# Greasy Floor, Acidic Rim: Fitting a Nanobody to a Cupin Domain

The target is a cupin type-2 domain-containing protein, and the site on it makes two demands at once. Strand residues such as I30, I32, F98, L108 and M110 offer a greasy floor, which rewards nonpolar side chains that fit. Around it sit the acids D44, D105, E107 and E112, which reward positive charge and hydrogen bonding. A binder has to satisfy both without putting the wrong chemistry in the wrong place.

The binder is a nanobody, numbered sequentially along the chain shown rather than by an antibody scheme. The structures and the outcomes below were all computed, not measured, so whether any of these designs really binds is unknown.

Target sequence: MDQNPVERVTLASLDLGDAARFSAVDVRRITIAPSIHPGAHWHDGPVFGVVESGSVHFRVGDQDEVILRSGDTFFEPGNATITRFDATNEGVTFLAWFPHPTGADPELTMGEFPPQDSTTPTAPRAR

Starting nanobody: QVQLQESGGGLVQAGGSLRLSCAASGTDFSRLILGWYRQAPGKERELVAGINTRGRTGYADSVKSRFTISRDNAKNTVYLQMNSLKPEDTAVYYCAAMLPEGLFPFYWGQGTQVTVSS

In each round, substitutions were made in the best design so far, called the parent.

## 1. N52R and F104Q

If I had to sum up N52R plus F104Q in a word, it'd be worse, and by a large predicted margin. In the parent, N52 in CDR2 hydrogen-bonded to the target's T109 and packed against E107, while F104 in CDR3 packed on I36. The mutant could not be placed with confidence, so its new contacts can't be read. Exchanging an aromatic ring for polar glutamine probably cost nonpolar contact, but the two effects can't be separated. The starting design remained the parent.

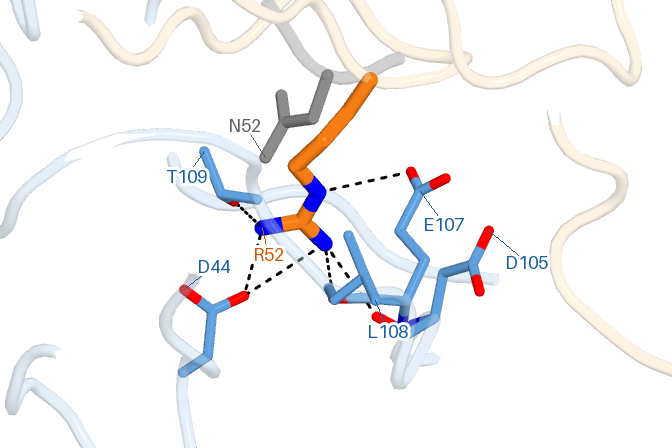
Close-up of N52R, with the old side chain in gray, the new one in orange and target residues including E107 and T109 in blue. Each close-up shows one of several predicted models, with close polar atoms joined by dashes; some don't hold up in repeat predictions, and the text doesn't count them.

## 2. G35L and G58L

Introducing G35L and G58L into the binder greatly decreased its predicted affinity for the target. Both glycines lay close to the target without firm contacts: G35 in CDR1 near M110, and G58 in CDR2 near W42, T109, M110, G111 and E112. No reliable placement emerged for the mutant. Leucine is much larger than glycine, so crowding is a reasonable inference, though either position could be responsible. The parent was unchanged.

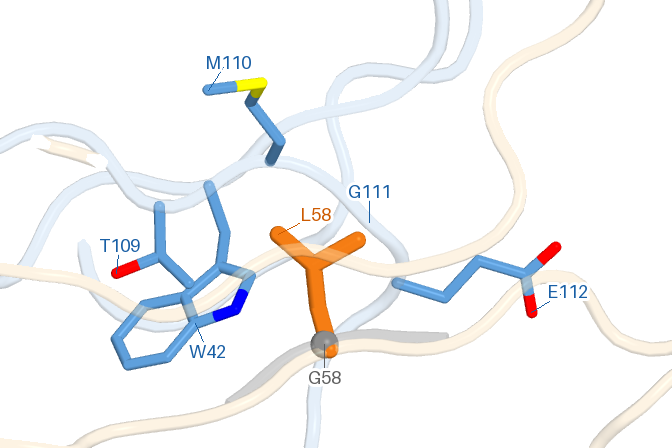
Close-up of G58L, laid onto the earlier design's pose, with W42, T109, M110, G111 and E112 of the target.

## 3. Y59S and L103P

Binding was evaluated computationally for Y59S with L103P, which neither helped nor hurt it appreciably. Y59 in CDR2 paired backbone to backbone with the target's E112, and S59 kept that pairing, as a backbone contact can survive a change of side chain. In CDR3, L103 had packed on I30 and L108; P103 held no steady contact. F104 gained packing on I32, while I33 lost E107 and K64 lost its salt bridge with E112. The gains and losses may roughly have offset each other. The pair was not carried forward.

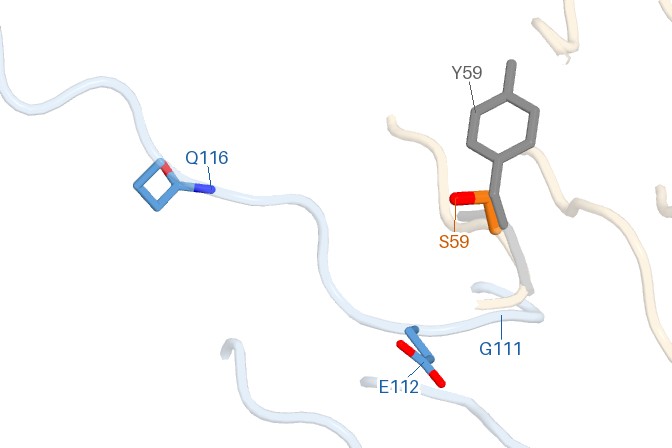
Close-up of Y59S, with G111, E112 and Q116 of the target.

## 4. R54Y and P100Q

Relative to the parent, R54Y and P100Q together were predicted to make the binder a plainly poorer one. R54 in CDR2 formed salt bridges with the target's D44 and E107, and its side chain hydrogen-bonded to the backbone of D105. P100 in CDR3 only brushed R28. The model gave no trustworthy pose for the mutant. Tyrosine has no positive charge to offer these acids, a likely contributor, though P100Q may have mattered too. The starting design stayed in place.

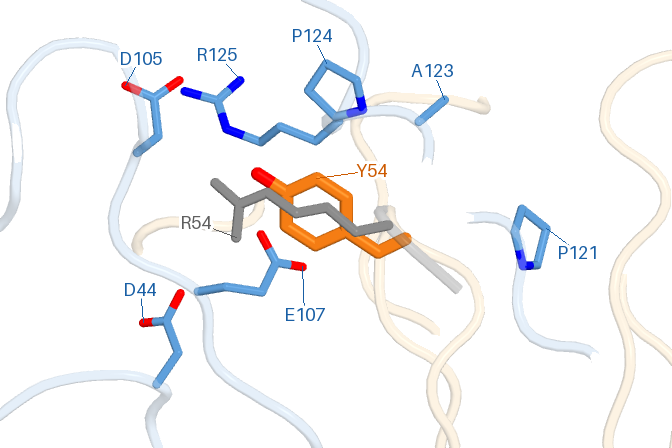
Close-up of R54Y, with target residues including D44, D105 and E107.

## 5. N52H and E101M

With N52H and E101M made together, binding to the target was likely to be much poorer, according to the prediction. N52 again gave up its place beside E107 and T109, this time to a histidine. E101, in CDR3, had made only slight contact with R28. The mutant's pose was too uncertain to show what either new side chain did. Losing asparagine's hydrogen bond to T109 may have hurt, but the pairing leaves that unproven. The parent carried on unaltered.

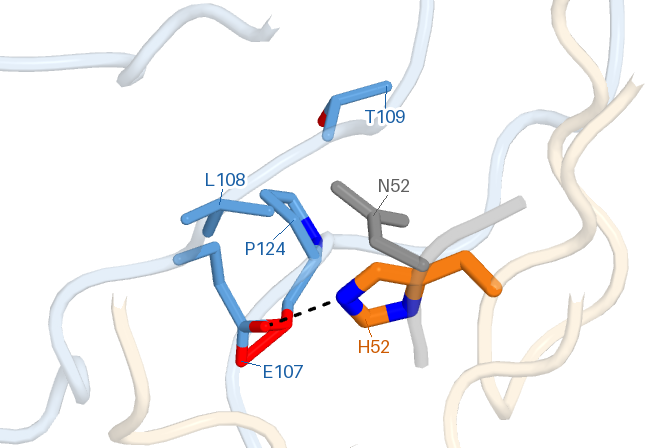
Close-up of N52H, with E107, L108, T109 and P124 of the target.

## 6. R56Q and P105A

When R56Q and P105A were applied, contact with the target was predicted to strengthen. R56 in CDR2 had packed on W42, and Q56 did the same without the positive charge. Residue 105 in CDR3 had no steady target contact before or after. Elsewhere, I33 moved its packing from E107 to L108, N52 added packing on T109, and T57 hydrogen-bonded to the backbone of Q116. These new contacts may explain the gain, but not which substitution produced it. This mutant became the parent, carrying Q56 and A105.

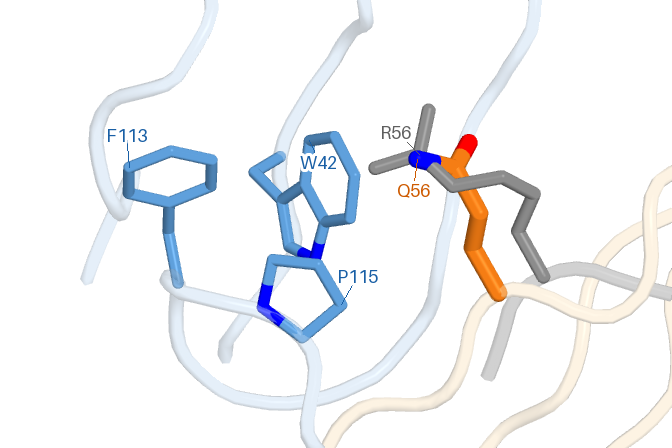
Close-up of R56Q, with W42, F113 and P115 of the target.

## 7. G35R and Y59E

If I had to sum up G35R plus Y59E in a word, it'd be worse, with a large predicted drop. G35 had no steady contact in the new parent, while Y59 paired with E112 through the backbone and packed on Q116. No dependable pose was found for the mutant. Glutamate at 59 would bring a negative charge near the acidic E112, a plausible source of repulsion. Arginine at 35 also added bulk and charge, so the blame can't be assigned. The parent from mutant 6 was retained.

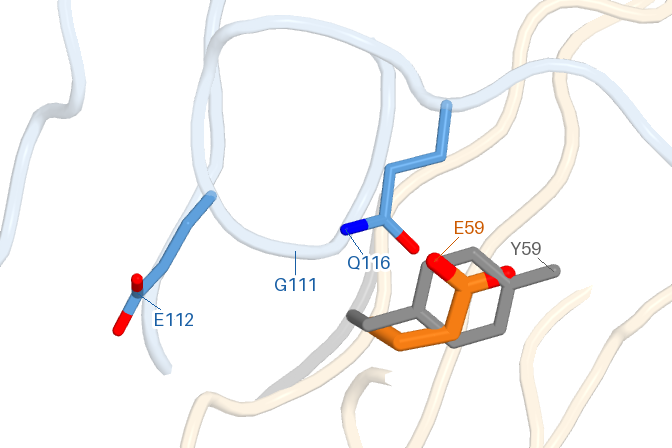
Close-up of Y59E, laid onto the earlier design's pose, with G111, E112 and Q116 of the target.

## 8. N52V and F104R

Introducing N52V and F104R into the binder sharply decreased its predicted affinity for the target. In this parent, N52 packed on E107 and T109 and hydrogen-bonded to T109. F104 packed on I32, P38, H41 and L108. The mutant had no pose worth interpreting. Valine's side chain cannot hydrogen-bond, and arginine is a charged substitute for a ring in a largely nonpolar pocket; either could have contributed. Neither substitution was kept.

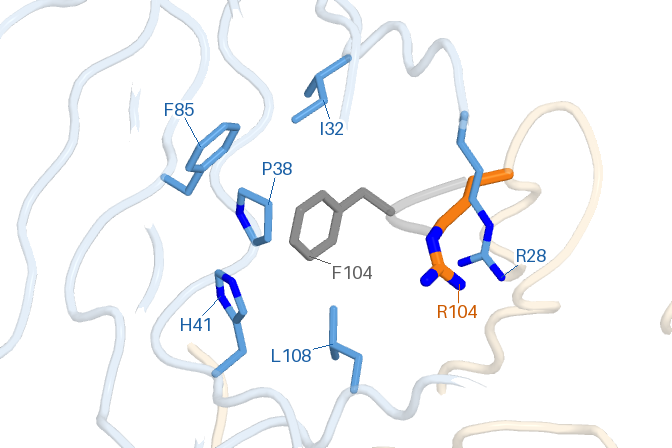
Close-up of F104R, laid onto the earlier design's pose, with target residues including I32, P38, H41 and L108.

## 9. Q56R and L103F

Binding was evaluated computationally for Q56R with L103F, which hurt it plainly. R56, the original residue restored, still packed on W42. F103 exchanged packing on F98 for I30, I32 and F94, while keeping L108. Those local gains came with losses elsewhere: R54 no longer packed on E107, M98 on M110, or F106 on P38. The larger phenylalanine may have disturbed its surroundings, but the return of arginine is an equally open explanation. Q56 and L103 stayed.

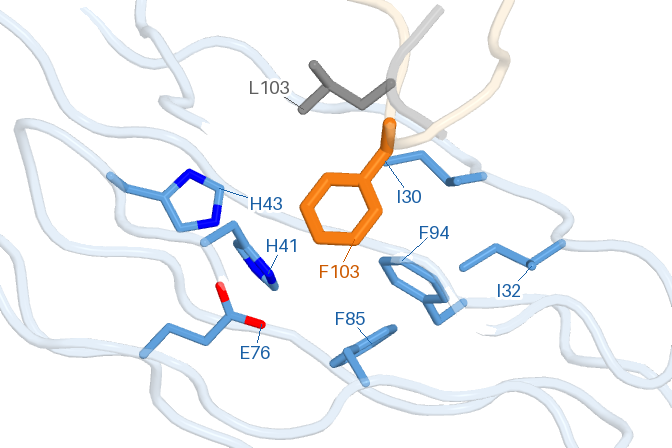
Close-up of L103F, with target residues including I30, I32 and F94.

## 10. P100V and F106N

Relative to the parent, P100V and F106N were predicted to make the binder an equivalent one. V100 lightly touched R28, P106 and E107 of the target, where P100 had touched only R28. F106 in CDR3 had packed on P38 and M110, and N106 held neither. L103 and F104 also lost some nonpolar packing, yet R31 gained a salt bridge with D105 and L47 packed on G111. The new polar contact may have compensated for the lost greasy ones. The parent was left as it was.

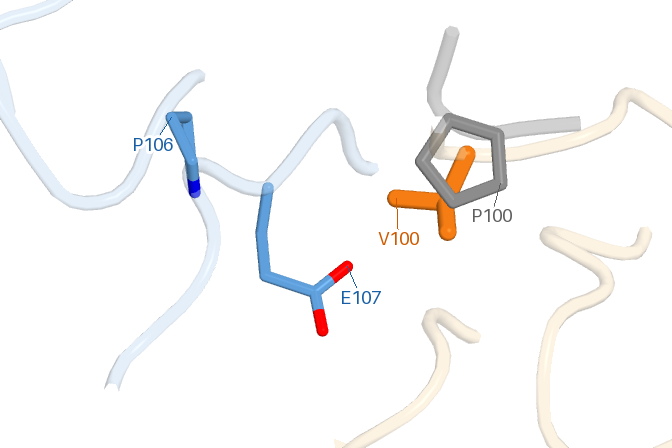
Close-up of P100V, with P106 and E107 of the target.

## 11. G50E and R54F

With G50E and R54F made together, binding to the target was likely to be far poorer, the model suggested. G50 in CDR2 paired with M110 backbone to backbone. R54 made a salt bridge with D44, hydrogen-bonded to the backbone of D105 and packed on E107. The mutant's placement was unreliable. Phenylalanine can't replace arginine's charge beside acids, which probably counted against it, but G50E clouds the comparison. The parent kept both original residues.

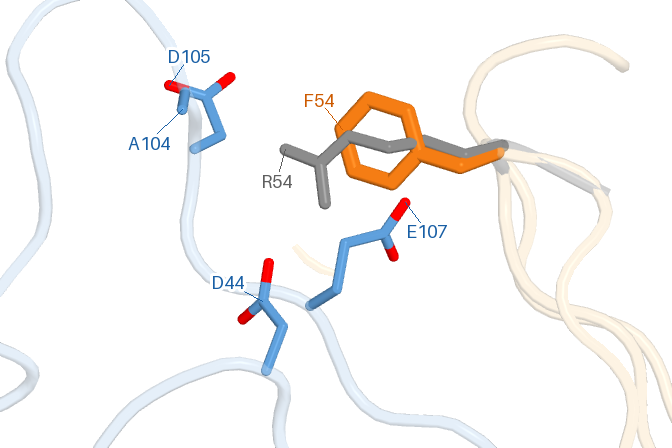
Close-up of R54F, laid onto the earlier design's pose, with D44, A104, D105 and E107 of the target.

## 12. G58E

When G58E was applied, contact with the target was predicted to weaken severely. This substitution was made alone, so the result belongs to it. G58 sat lightly against T109, M110, G111 and E112, and the mutant yielded no confident placement. Glutamate is both larger than glycine and negatively charged near E112, so crowding, repulsion or both could be at work. Glycine remained at 58.

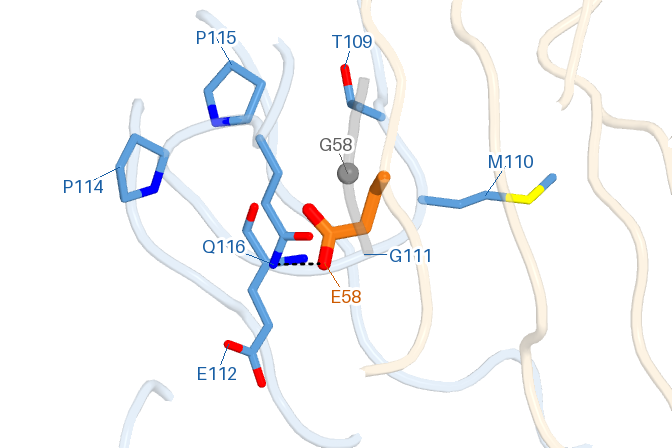
Close-up of G58E, with target residues including T109, M110, G111 and E112.

## 13. G102N and A105N

If I had to sum up G102N plus A105N in a word, it'd be better, at least by prediction. Neither CDR3 position had a steady target contact in the parent. N102 still had none, and N105 made only faint contact with T31. The contacts don't really explain the gain, nor do they show which asparagine mattered. Both were carried forward in the new parent.

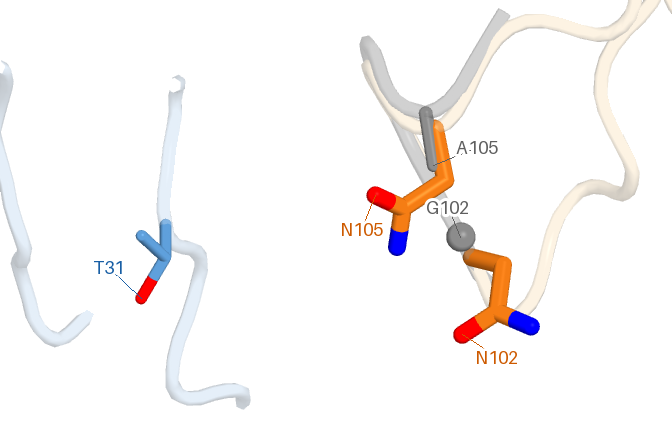
Close-up of A105N and G102N, with T31 of the target.

## 14. G35A

Introducing G35A into the binder increased its predicted affinity for the target. As the only change, it can take the credit. G35 had just grazed M110, whereas A35 packed on it. L47 also gained packing on G39 and F104 on M110, while Y37 lost M110 and F106 lost P38. A small nonpolar methyl group probably suited this spot beside methionine. A35 joined the parent.

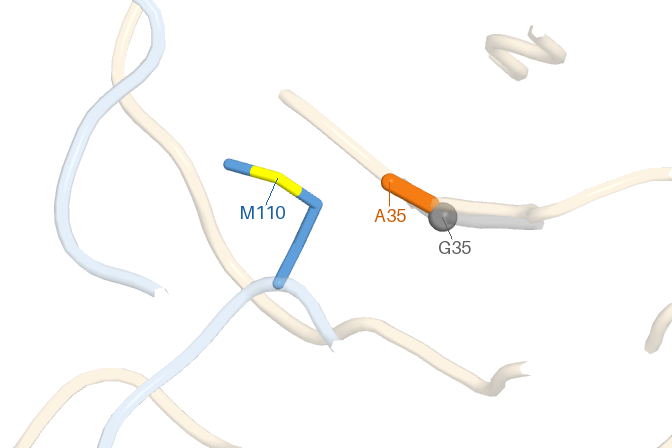
Close-up of G35A, with M110 of the target.

## 15. N52I and P100Q

Binding was evaluated computationally for N52I with P100Q, which hurt it badly. I52 still packed on E107 and T109 but lost the hydrogen bond to T109. Q100 kept the backbone hydrogen bond to R28 and added one from its side chain to the backbone of P106. The whole pose shifted, costing A35 its packing on M110, L47 its packing on G39, and G50 its backbone pairing with M110. Losing N52's polar contact may have contributed. The parent stood.

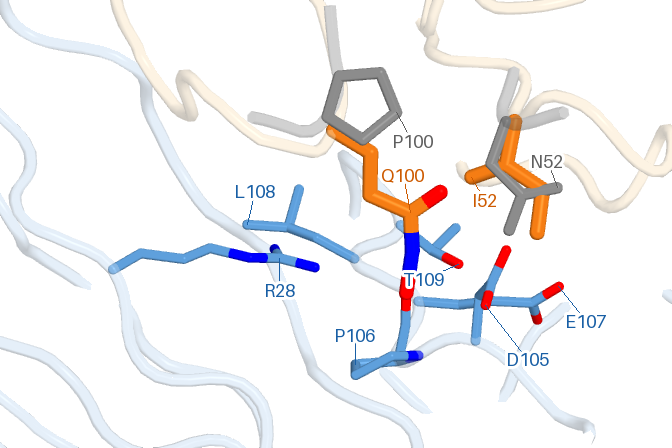
Close-up of N52I and P100Q, with target residues including R28, P106, E107 and T109.

## The final design

The best design overall was mutant 14, which carries G35A, R56Q, G102N and P105N relative to the start. It was predicted to be a far better binder than the starting nanobody, with a confidently modelled interface.

Final nanobody: QVQLQESGGGLVQAGGSLRLSCAASGTDFSRLILAWYRQAPGKERELVAGINTRGQTGYADSVKSRFTISRDNAKNTVYLQMNSLKPEDTAVYYCAAMLPENLFNFYWGQGTQVTVSS

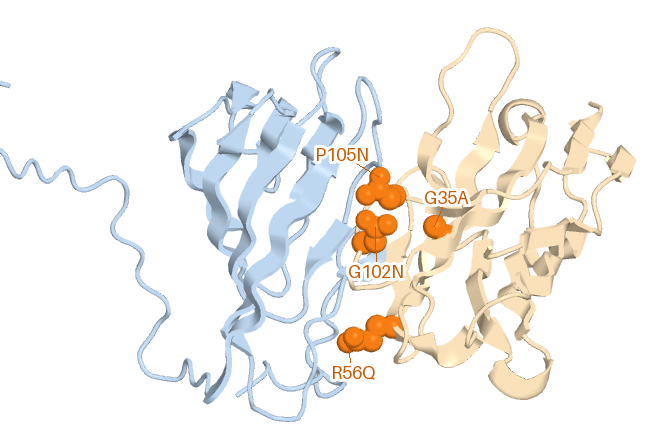
The whole final complex, with the target in pale blue, the binder in pale orange and the side chains that differ from the start as orange spheres.

## What this target wants from a binder

The predictions favor a nonpolar CDR3 over the greasy floor. In the final model, L103 packs on I30, F98 and L108, while F104 reaches I32, P38, H41, L108 and M110. Glutamine and arginine at 104 both fell far short, though each came with a change at N52. Position 103 is less clear: proline was tolerated and phenylalanine was not, each alongside another substitution.

Against the acidic rim, they favor keeping R54, which engages D44, D105 and E107. Both aromatic replacements did worse, again in company. N52 is best left as asparagine, able to hydrogen-bond to T109: arginine, histidine, valine and isoleucine all came out far worse, though never tested alone.

Size matters where the binder's backbone runs close. Position 58 favors glycine, with G58E the clearest warning. Position 35 favors alanine, a small nonpolar residue against M110; leucine and arginine there appeared only in poor pairs. At 59, serine was tolerated in a pair, but glutamate near E112 looks risky.

Glutamine at 56 and asparagines at 102 and 105 belong to the best design, but their separate contributions remain unknown. Above all, avoid bulk at 58, and be wary of added negative charge near E112 and of polar replacements for F104.